Substitutions in a nanobody designed against human erythropoietin

The target is human erythropoietin: APPRLICDSRVLERYLLEAKEAENITTGCAEHCSLNENITVPDTKVNFYAWKRMEVGQQAVEVWQGLALLSEAVLRGQALLVNSSQPWEPLQLHVDKAVSGLRSLTTLLRALGAQKEAISPPDAASAAPLRTITADTFRKLFRVYSNFLRGKLKLYTGEACRTGDR

The starting nanobody, numbered sequentially along the chain rather than by an antibody scheme: QVQLQESGGGLVQPGGSLRLSCAASGFTFSLFAMSWVRQAPGEGREWVSDISTTGALTFYADSVKGRFTIARDNVKNTLYLLMDSLKSDDTAVYYCARKRDPIDLGGRGEYDHWGQGTQVTVSS

In silico complex, binder last:
Amino acid sequence: APPRLICDSRVLERYLLEAKEAENITTGCAEHCSLNENITVPDTKVNFYAWKRMEVGQQAVEVWQGLALLSEAVLRGQALLVNSSQPWEPLQLHVDKAVSGLRSLTTLLRALGAQKEAISPPDAASAAPLRTITADTFRKLFRVYSNFLRGKLKLYTGEACRTGDR
Amino acid sequence: QVQLQESGGGLVQPGGSLRLSCAASGFTFSLFAMSWVRQAPGEGREWVSDISTTGALTFYADSVKGRFTIARDNVKNTLYLLMDSLKSDDTAVYYCARKRDPIDLGGRGEYDHWGQGTQVTVSS
């Protein structure tokens, strides 16, 4: 069914390629790619042993909290570019793509969580605190986005998609 | 279960001010963007303002820009709307609404939970 598109590995691969392309174009843009402020972003490090011991519901908490913070960060980056007097066009393009990507990814993840056996967003009262770090460049922002997709998101969807198929 | 409870409405003269509050419970408030939406008698619902999960980004409908201020306190799980320079056209029931997705700001997107509303009446 269409609501299970995130379980097709090619779908996530497309988001990953876009995120890596954004990171790559920011390697050489130094002054144009400074955020000129510290923006809170999710900590994307994954201890695989600890992750495997989490209930899928706890994994969902990590993913949804990370997604919320990353969405805010990318939207803040977009707002900073709108206010820039001389924005670098390739950067604008890739930030806009990241906003669009996060929007569509959120829709796909919500469809996955609608399944009774998969995962739903966690109850607010039971949510654990999310670890955060900061980014002061667009390169770091896109690197965090790429690492989130490659790490927690990929691990969570892999488990959720397998559970839902069984 | 998700609960959103508005308060602070009332009768006020044109040019007056009010502060609306929305107490949130039953969910992790800091993970959700929030909105104020109003409905005048006999009219459809009109988006008023959005605030991002951390409060760093705020958006306003043109009809209230410069007069209303949205704010949130993620420690107290409370959303606010500070309304200044009120006009008769601001008379409505004001609803606190939770945005389904934090990426959808600026008056777009869907809402998945609503409060019961608080009446604001601006009358000379």
């Amino acid at each position: 069914a269409p609501p299970r598109l995130i379980c097709d590995s090619r779908v996530l691969e497309r988001y990953l390629l876009e995120a890596k392309e954004a990171e790559n174009i920011t390697t050489g843009c130094a002054e144009h790619c400074s955020l000129n402020e510290n923006i809170t972003v999710p900590d994307t490090k994954v201890n695989f042993y600890a992750w495997k011991r989490m209930e899928v519901g706890q994994q969902a908490v990590e993913v949804w909290q990370g997604l919320a913070l990353l969405s805010e960060a990318v939207l803040r980056g977009q707002a900073l570019l709108v206010n820039s007097s001389q924005p670098w066009e390739p950067l604008q393009l890739h930030v806009d793509k990241a906003v669009s990507g996060l929007r569509s990814l959120t829709t796909l993840l919500r469809a996955l969580g609608a399944q009774k056996e998969a995962i739903s967003p966690p109850d607010a009262a039971s949510a654990a605190p999310l670890r955060t770090i900061t980014a002061d460049t667009f390169r770091k922002l896109f690197r965090v986005y790429s690492n989130f997709l490659r790490g927690k998101l990929k691990l969570y969807t892999g488990e959720a998609c397998r559970t839902g198929d069984r | 279960q998700v609960q959103l409870q508005e308060s602070g409405g009332g009768l006020v003269q044109p040019g007056g001010s009010l502060r609306l509050s929305c107490a949130a419970s039953g969910f992790t408030f800091s993970l959700f963007a929030m909105s104020w939406v109003r409905q005048a008698p006999g009219e459809g619902r009109e988006w008023v303002s959005d605030i991002s999960t951390t409060g760093a980004l705020t958006f306003y409908a043109d009809s209230v820009k410069g007069r209303f201020t949205i704010a949130r306190d993620n420690v107290k799980n409370t959303l606010y709307l500070l309304m200044d320079s009120l006009k008769s056209d601001d008379t409505a029931v004001y609803y606190c609404a939770r945005k389904r997705d934090p990426i959808d700001l600026g008056g777009r997107g869907e809402y998945d939970h609503w409060g019961q509303g608080t009446q604001v009446t601006v009358s000379s």

All structures and all effects of sequence changes here are computed, not measured.

Trial 1 modifies the binder through A56G/R100K, and its predicted affinity holds steady. In CDR3, Lys100 rests against the target's Arg110 as the arginine did, still placing two positive charges close together. The pose shifts, and its backbone hydrogen bond moves from target Arg110 to Gln115. In CDR2, position 56 only grazes the target with either residue. Both substitutions are conservative, which may explain the small effect. The starting design remains the current lead.

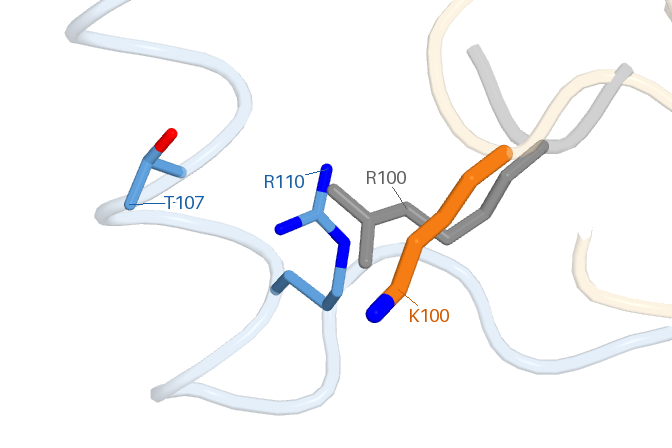
R100K beside target Thr107 and Arg110, with the old side chain in gray, the new one in orange and target residues in blue. Throughout, dashed lines are the polar contacts of just the one model drawn; the description keeps to bonds found in a majority of the models.

Trial 2 models T53R/L57D, both in CDR2, and the pair appears to leave predicted binding unaffected. Arg53 gives up threonine's side-chain hydrogen bond to target Glu72, but lies against Ala68 and Glu72 and reaches the backbone of Gln65. Asp57 trades leucine's contact with target Leu75 for a salt bridge to Arg76. The binder's Ser52 and Thr54 each lose a hydrogen bond to Glu72, so gains and losses plausibly cancel. Neither substitution is kept.

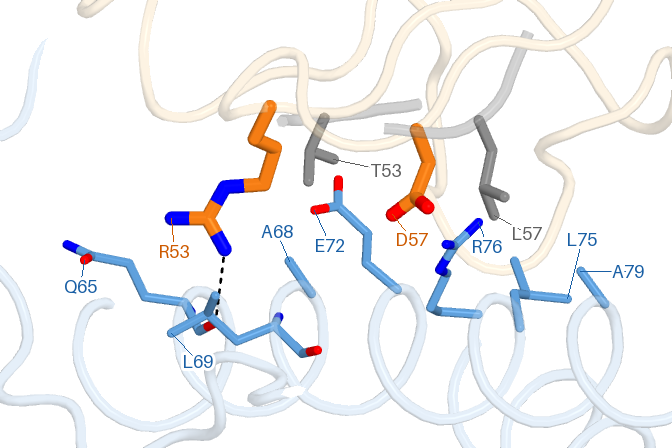
T53R/L57D with target Gln65, Ala68, Leu69, Glu72, Leu75 and Arg76.

In trial 3, variant S52K/A56G gives a large predicted affinity loss. Lysine might seem a natural partner for the target's Glu72, but Lys52 merely leans on it, without serine's hydrogen bond or a new salt bridge. The pose shifts, and the binder's Thr54 and Ile103 lose hydrogen bonds too. Gly56 makes no lasting contact and was tolerated in trial 1, so the likelier cause is a long side chain crowding position 52.

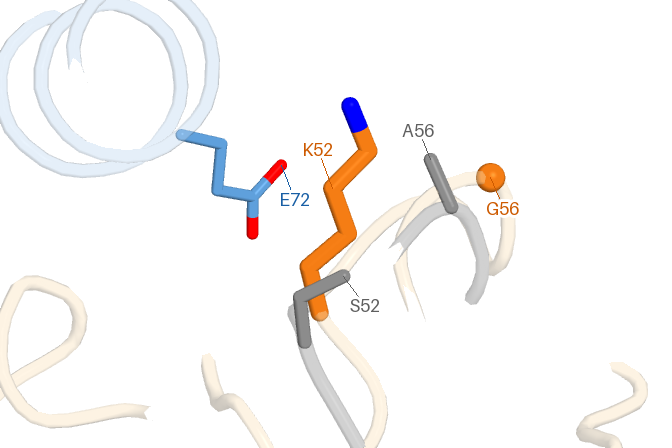
S52K/A56G beside target Glu72.

Trial 4, G26K/I103K, is predicted to be very detrimental to binding relative to the current lead. The binder's Gly26, in CDR1, only brushed target Asp123. Its Ile103, however, nestled among the target's helical residues Ser71, Leu75, Val99, Leu102 and Arg103. The variant cannot be placed reliably, so there are no new contacts to read. Burying a charge in that largely hydrophobic patch is a reasonable explanation, though the two substitutions are not tested separately.

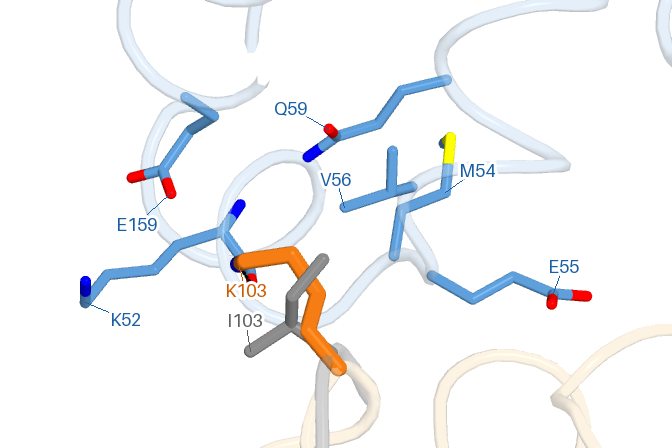
I103K, with the old binder laid onto the new pose, near target Lys52, Met54, Glu55 and Val56.

In trial 5, predicted binding after G26N/L57Y is about the same. Tyr57 keeps leucine's contact with target Arg76 and touches Glu72 in place of Leu75, while Asn26 stays at the fringe. In the shifted pose, CDR1 gains contacts with target Ala118 and Ile119, but the binder's Ser52 and Thr54 lose hydrogen bonds to Glu72. This looks like another even exchange, and the current lead stands.

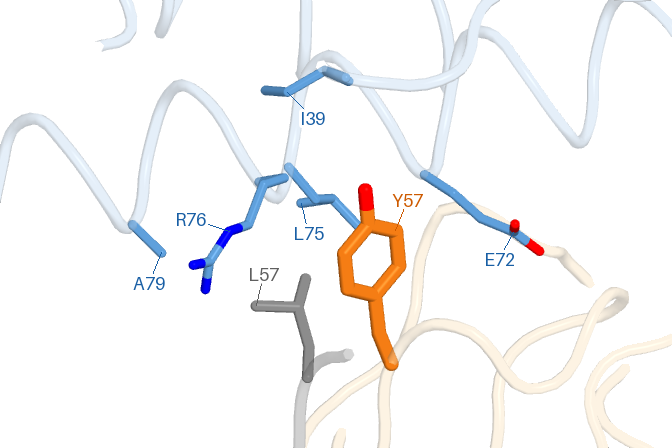
L57Y with target Ile39, Glu72, Leu75, Arg76 and Ala79.

Trial 6 alters the binder through T53R/D104N, and its predicted affinity rises. Where Thr53 hydrogen-bonded to target Glu72, Arg53 forms a salt bridge and retains the backbone hydrogen bond. It also stretches along target Ala68 and Leu69 and bonds to the Ala68 backbone, using both its long stem and its charged tip. In CDR3, Asn104 replaces a salt bridge to target Arg103 with a hydrogen bond and packing. Unlike in trial 2, Arg53 pairs with Glu72 without costing its neighbors their bonds, which may matter, but the gain belongs to the pair. T53R/D104N becomes the current lead.

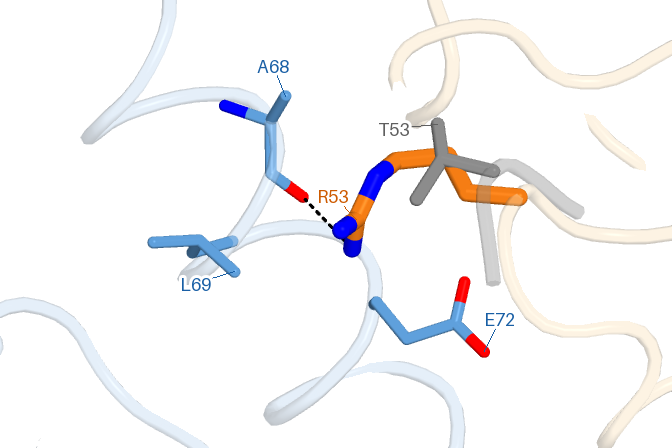
T53R with target Ala68, Leu69 and Glu72.

Trial 7 models S52R/R108D, which appears to impair predicted binding severely. The binder's Arg108, in CDR3, sat close to the target's Arg103, so reversing its charge looks attractive on paper. Ser52, though, was hydrogen-bonded to target Glu72 and again becomes long and positive. No dependable pose emerges. The resemblance to trial 3 suggests a lack of room at position 52, without clearing Asp108.

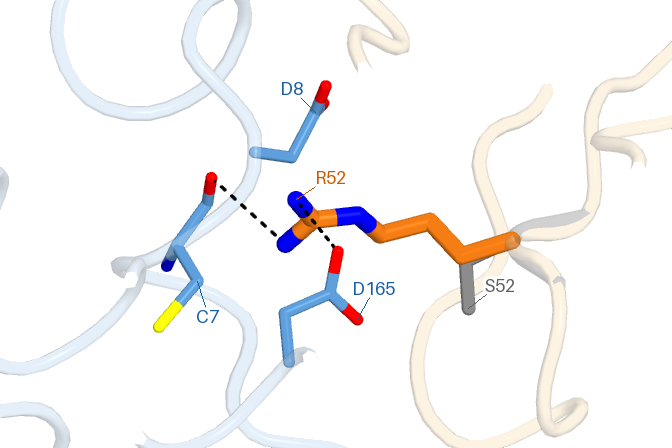
S52R, with the old binder laid onto the new pose, near target Cys7, Asp8 and Asp165.

In trial 8, variant G26E/T28N gives predicted affinity on a par with the current lead. Both CDR1 positions previously skimmed the target around Ala124. Glu26 remains marginal, while Asn28 settles against Ala124, as do the binder's Leu31 and Phe32. Extra contact at this edge seems to be worth little, and the pair is not carried forward.

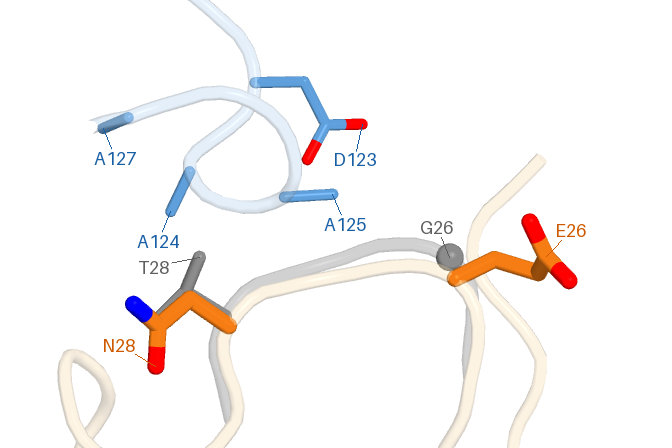
G26E/T28N with target Asp123, Ala124, Ala125 and Ala127.

Trial 9, F27R/L57Y, is expected to be detrimental to binding compared with the current lead. In CDR1, Phe27 lay against target Asp123, whereas Arg27 finds no stable partner. Tyr57 again exchanges target Leu75 for Glu72 and adds a hydrogen bond to the Thr40 backbone. The pose moves, and the binder's Ser52 loses its hydrogen bond. Since L57Y was tolerated in trial 5, suspicion falls on removing the phenylalanine, which often supports the CDR1 fold, although the background also differs.

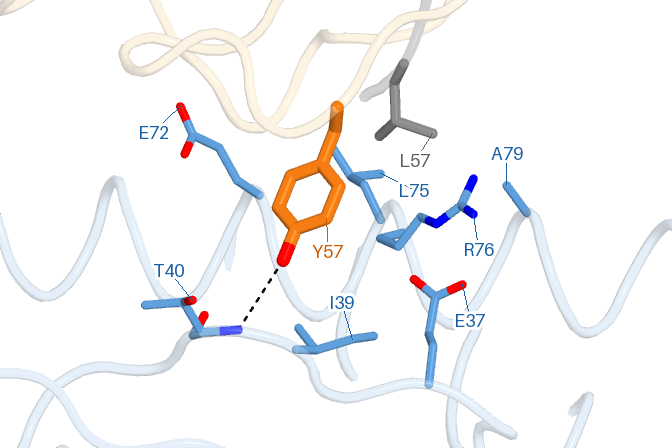
L57Y with target Glu37, Ile39, Thr40, Glu72, Leu75 and Arg76.

In trial 10, computed binding after S52T/P102V is essentially unchanged. In CDR3, Val102 keeps proline's contacts with target Ala68 and Ser71 and adds Glu72. Thr52 touches that glutamate without hydrogen-bonding to it, and the binder's Thr54 loses its bond as well. Small size may therefore matter more at position 52 than the hydrogen bond itself. The current lead stays.

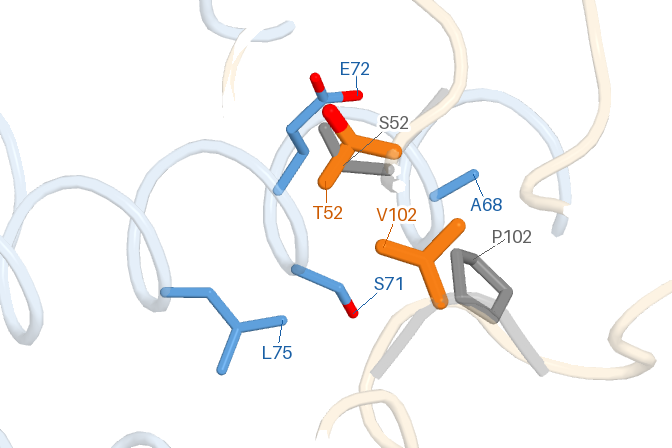
S52T/P102V with target Ala68, Ser71, Glu72 and Leu75.

Trial 11 changes the binder through P102V/R108G, and its predicted affinity rises. Val102 again covers target Ala68, Ser71 and Glu72, now with the binder's Ser52 intact. Gly108 makes no persistent contact, whereas arginine pressed its positive charge against the target's Arg103. Relief of that repulsion, the added valine packing, or both could outweigh a few contacts lost elsewhere. Both substitutions join the current lead.

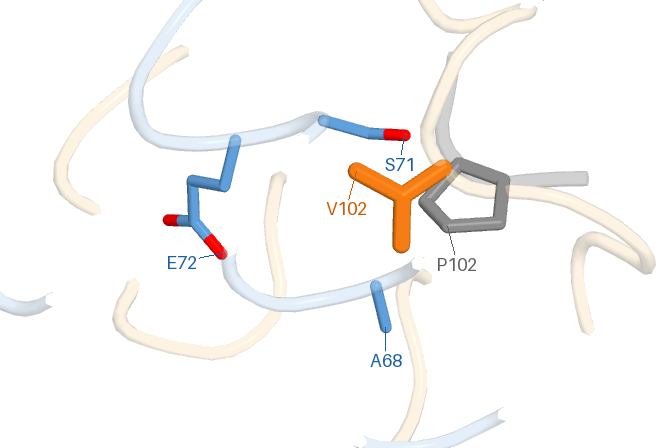
P102V with target Ala68, Ser71 and Glu72.

Trial 12 models T54N/V102Q, and it appears to weaken predicted binding greatly. The binder's Thr54 hydrogen-bonded to target Glu72, and its Val102 sat against the same stretch of helix. The variant has no trustworthy pose. Both replacements are larger and end in a polar amide, so they may fit poorly in this close approach, but either could be responsible.

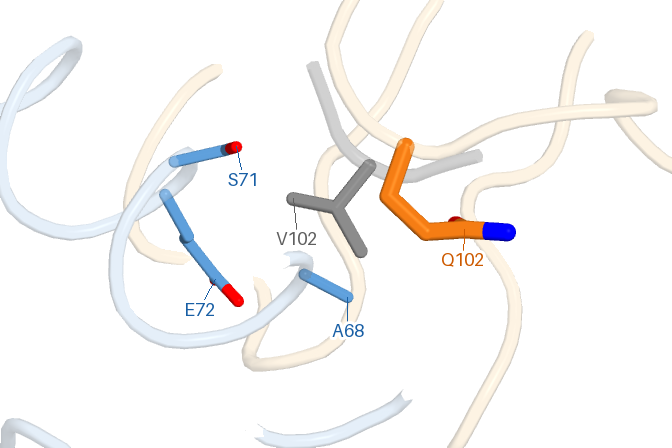
V102Q with target Ala68, Ser71 and Glu72.

In trial 13, variant T54S/T58K gives a predicted affinity gain. Ser54 keeps the side-chain hydrogen bond to target Glu72 and adds one from its backbone, while the binder's Leu31 and Arg53 regain contact with target Gln65 and Ala68, respectively. Dropping threonine's methyl group may let CDR2 sit closer. Position 58 has no consistent target contact before or after, so the contacts cannot explain any part lysine plays. This variant becomes the current lead.

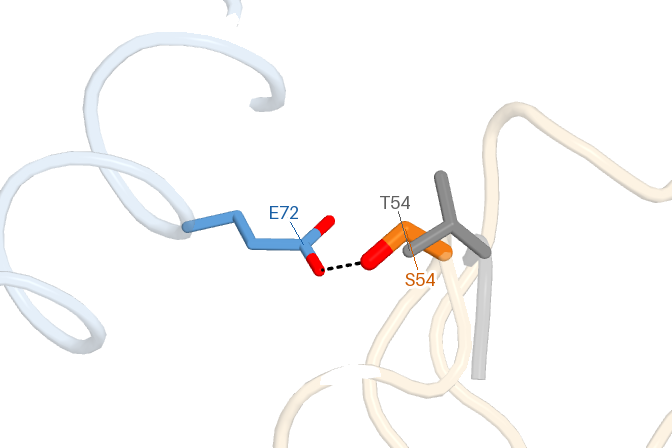
T54S beside target Glu72.

In trial 14, predicted binding after A56K/N104Y is weaker. Lys56 comes near the target's acidic Glu37 and Glu72 but, like alanine, hardly engages anything. Tyr104 lies against target Arg103 without the hydrogen bond asparagine made, and the binder's Arg53 loses its salt bridge to Glu72. New CDR1 contacts with target Ala124 apparently do not make up for these polar losses.

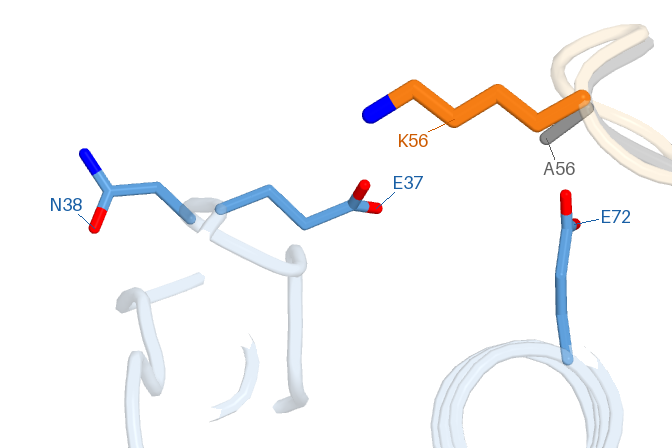
A56K with target Glu37, Asn38 and Glu72.

Trial 15, R100Q/I103Q, is predicted to be strongly detrimental to binding relative to the current lead. The binder's Arg100 packed against target Arg110 and bonded to it through the backbone despite their like charges, while Ile103 occupied the hydrophobic patch. As in trial 4, a polar residue at binder position 103 comes with no reliable pose. That points to a need for a nonpolar side chain there, though Gln100 may contribute.

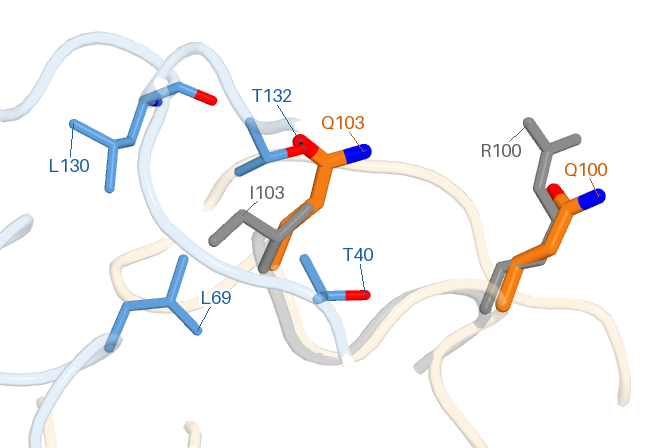
R100Q/I103Q, with the old binder laid onto the new pose, near target Thr40, Leu69, Leu130 and Thr132.

Trial 16 modifies the binder through G26H/T28W, and its predicted affinity falls. His26 just reaches target Ala124, where glycine had no stable contact. Trp28 turns threonine's glancing contacts into packing against target Pro122, Ala127 and Leu130. Meanwhile, the binder's Leu31 leaves target Gln65 for Trp64, Leu69 and Leu130, and its Arg53 comes off Ala68. Bulk at the edge may be disturbing the fit nearer the center.

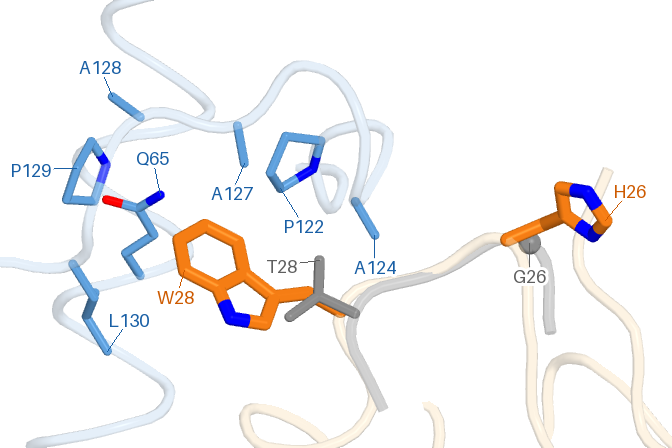
G26H/T28W with target Gln65, Pro122, Ala124, Ala127, Pro129 and Leu130.

The best design overall is that of trial 13, carrying T53R/T54S/T58K/P102V/D104N/R108G. It is predicted to bind far better than the start, with a confidently modeled interface.

Its sequence: QVQLQESGGGLVQPGGSLRLSCAASGFTFSLFAMSWVRQAPGEGREWVSDISRSGALKFYADSVKGRFTIARDNVKNTLYLLMDSLKSDDTAVYYCARKRDVINLGGGGEYDHWGQGTQVTVSS

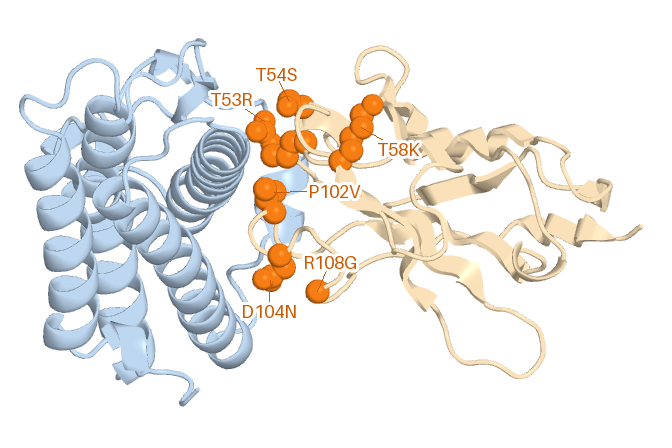
The whole final complex, with the target in pale blue, the binder in pale orange and side chains that differ from the start as orange spheres.

The predictions favor a binder that holds two neighboring features on erythropoietin's helices. One is Glu72, surrounded in CDR2 by small hydroxyl side chains at 52 and 54 and a salt-bridging arginine at 53. The other is the hydrophobic patch around target Leu75, Val99 and Leu102, filled by the binder's Ile103, with its Leu57 and Leu105 also covering Leu75 and a compact Val102 alongside. Toward the target's arginines, the favored arrangement keeps binder Asp101 paired with Arg110 and offers Arg103 a hydrogen-bonding residue at 104, with no positive charge at 108. Because substitutions came in pairs, these individual preferences remain inferences.

The predictions argue against long positive side chains at binder position 52 and polar ones at 103, and more tentatively against amides at 54 and 102, tyrosine at 104 or the loss of Phe27. Position 57 is more forgiving. Added CDR1 contact around target residues 118 to 130 brings no predicted gain in these trials, so the fit around Glu72 and the hydrophobic patch should come first.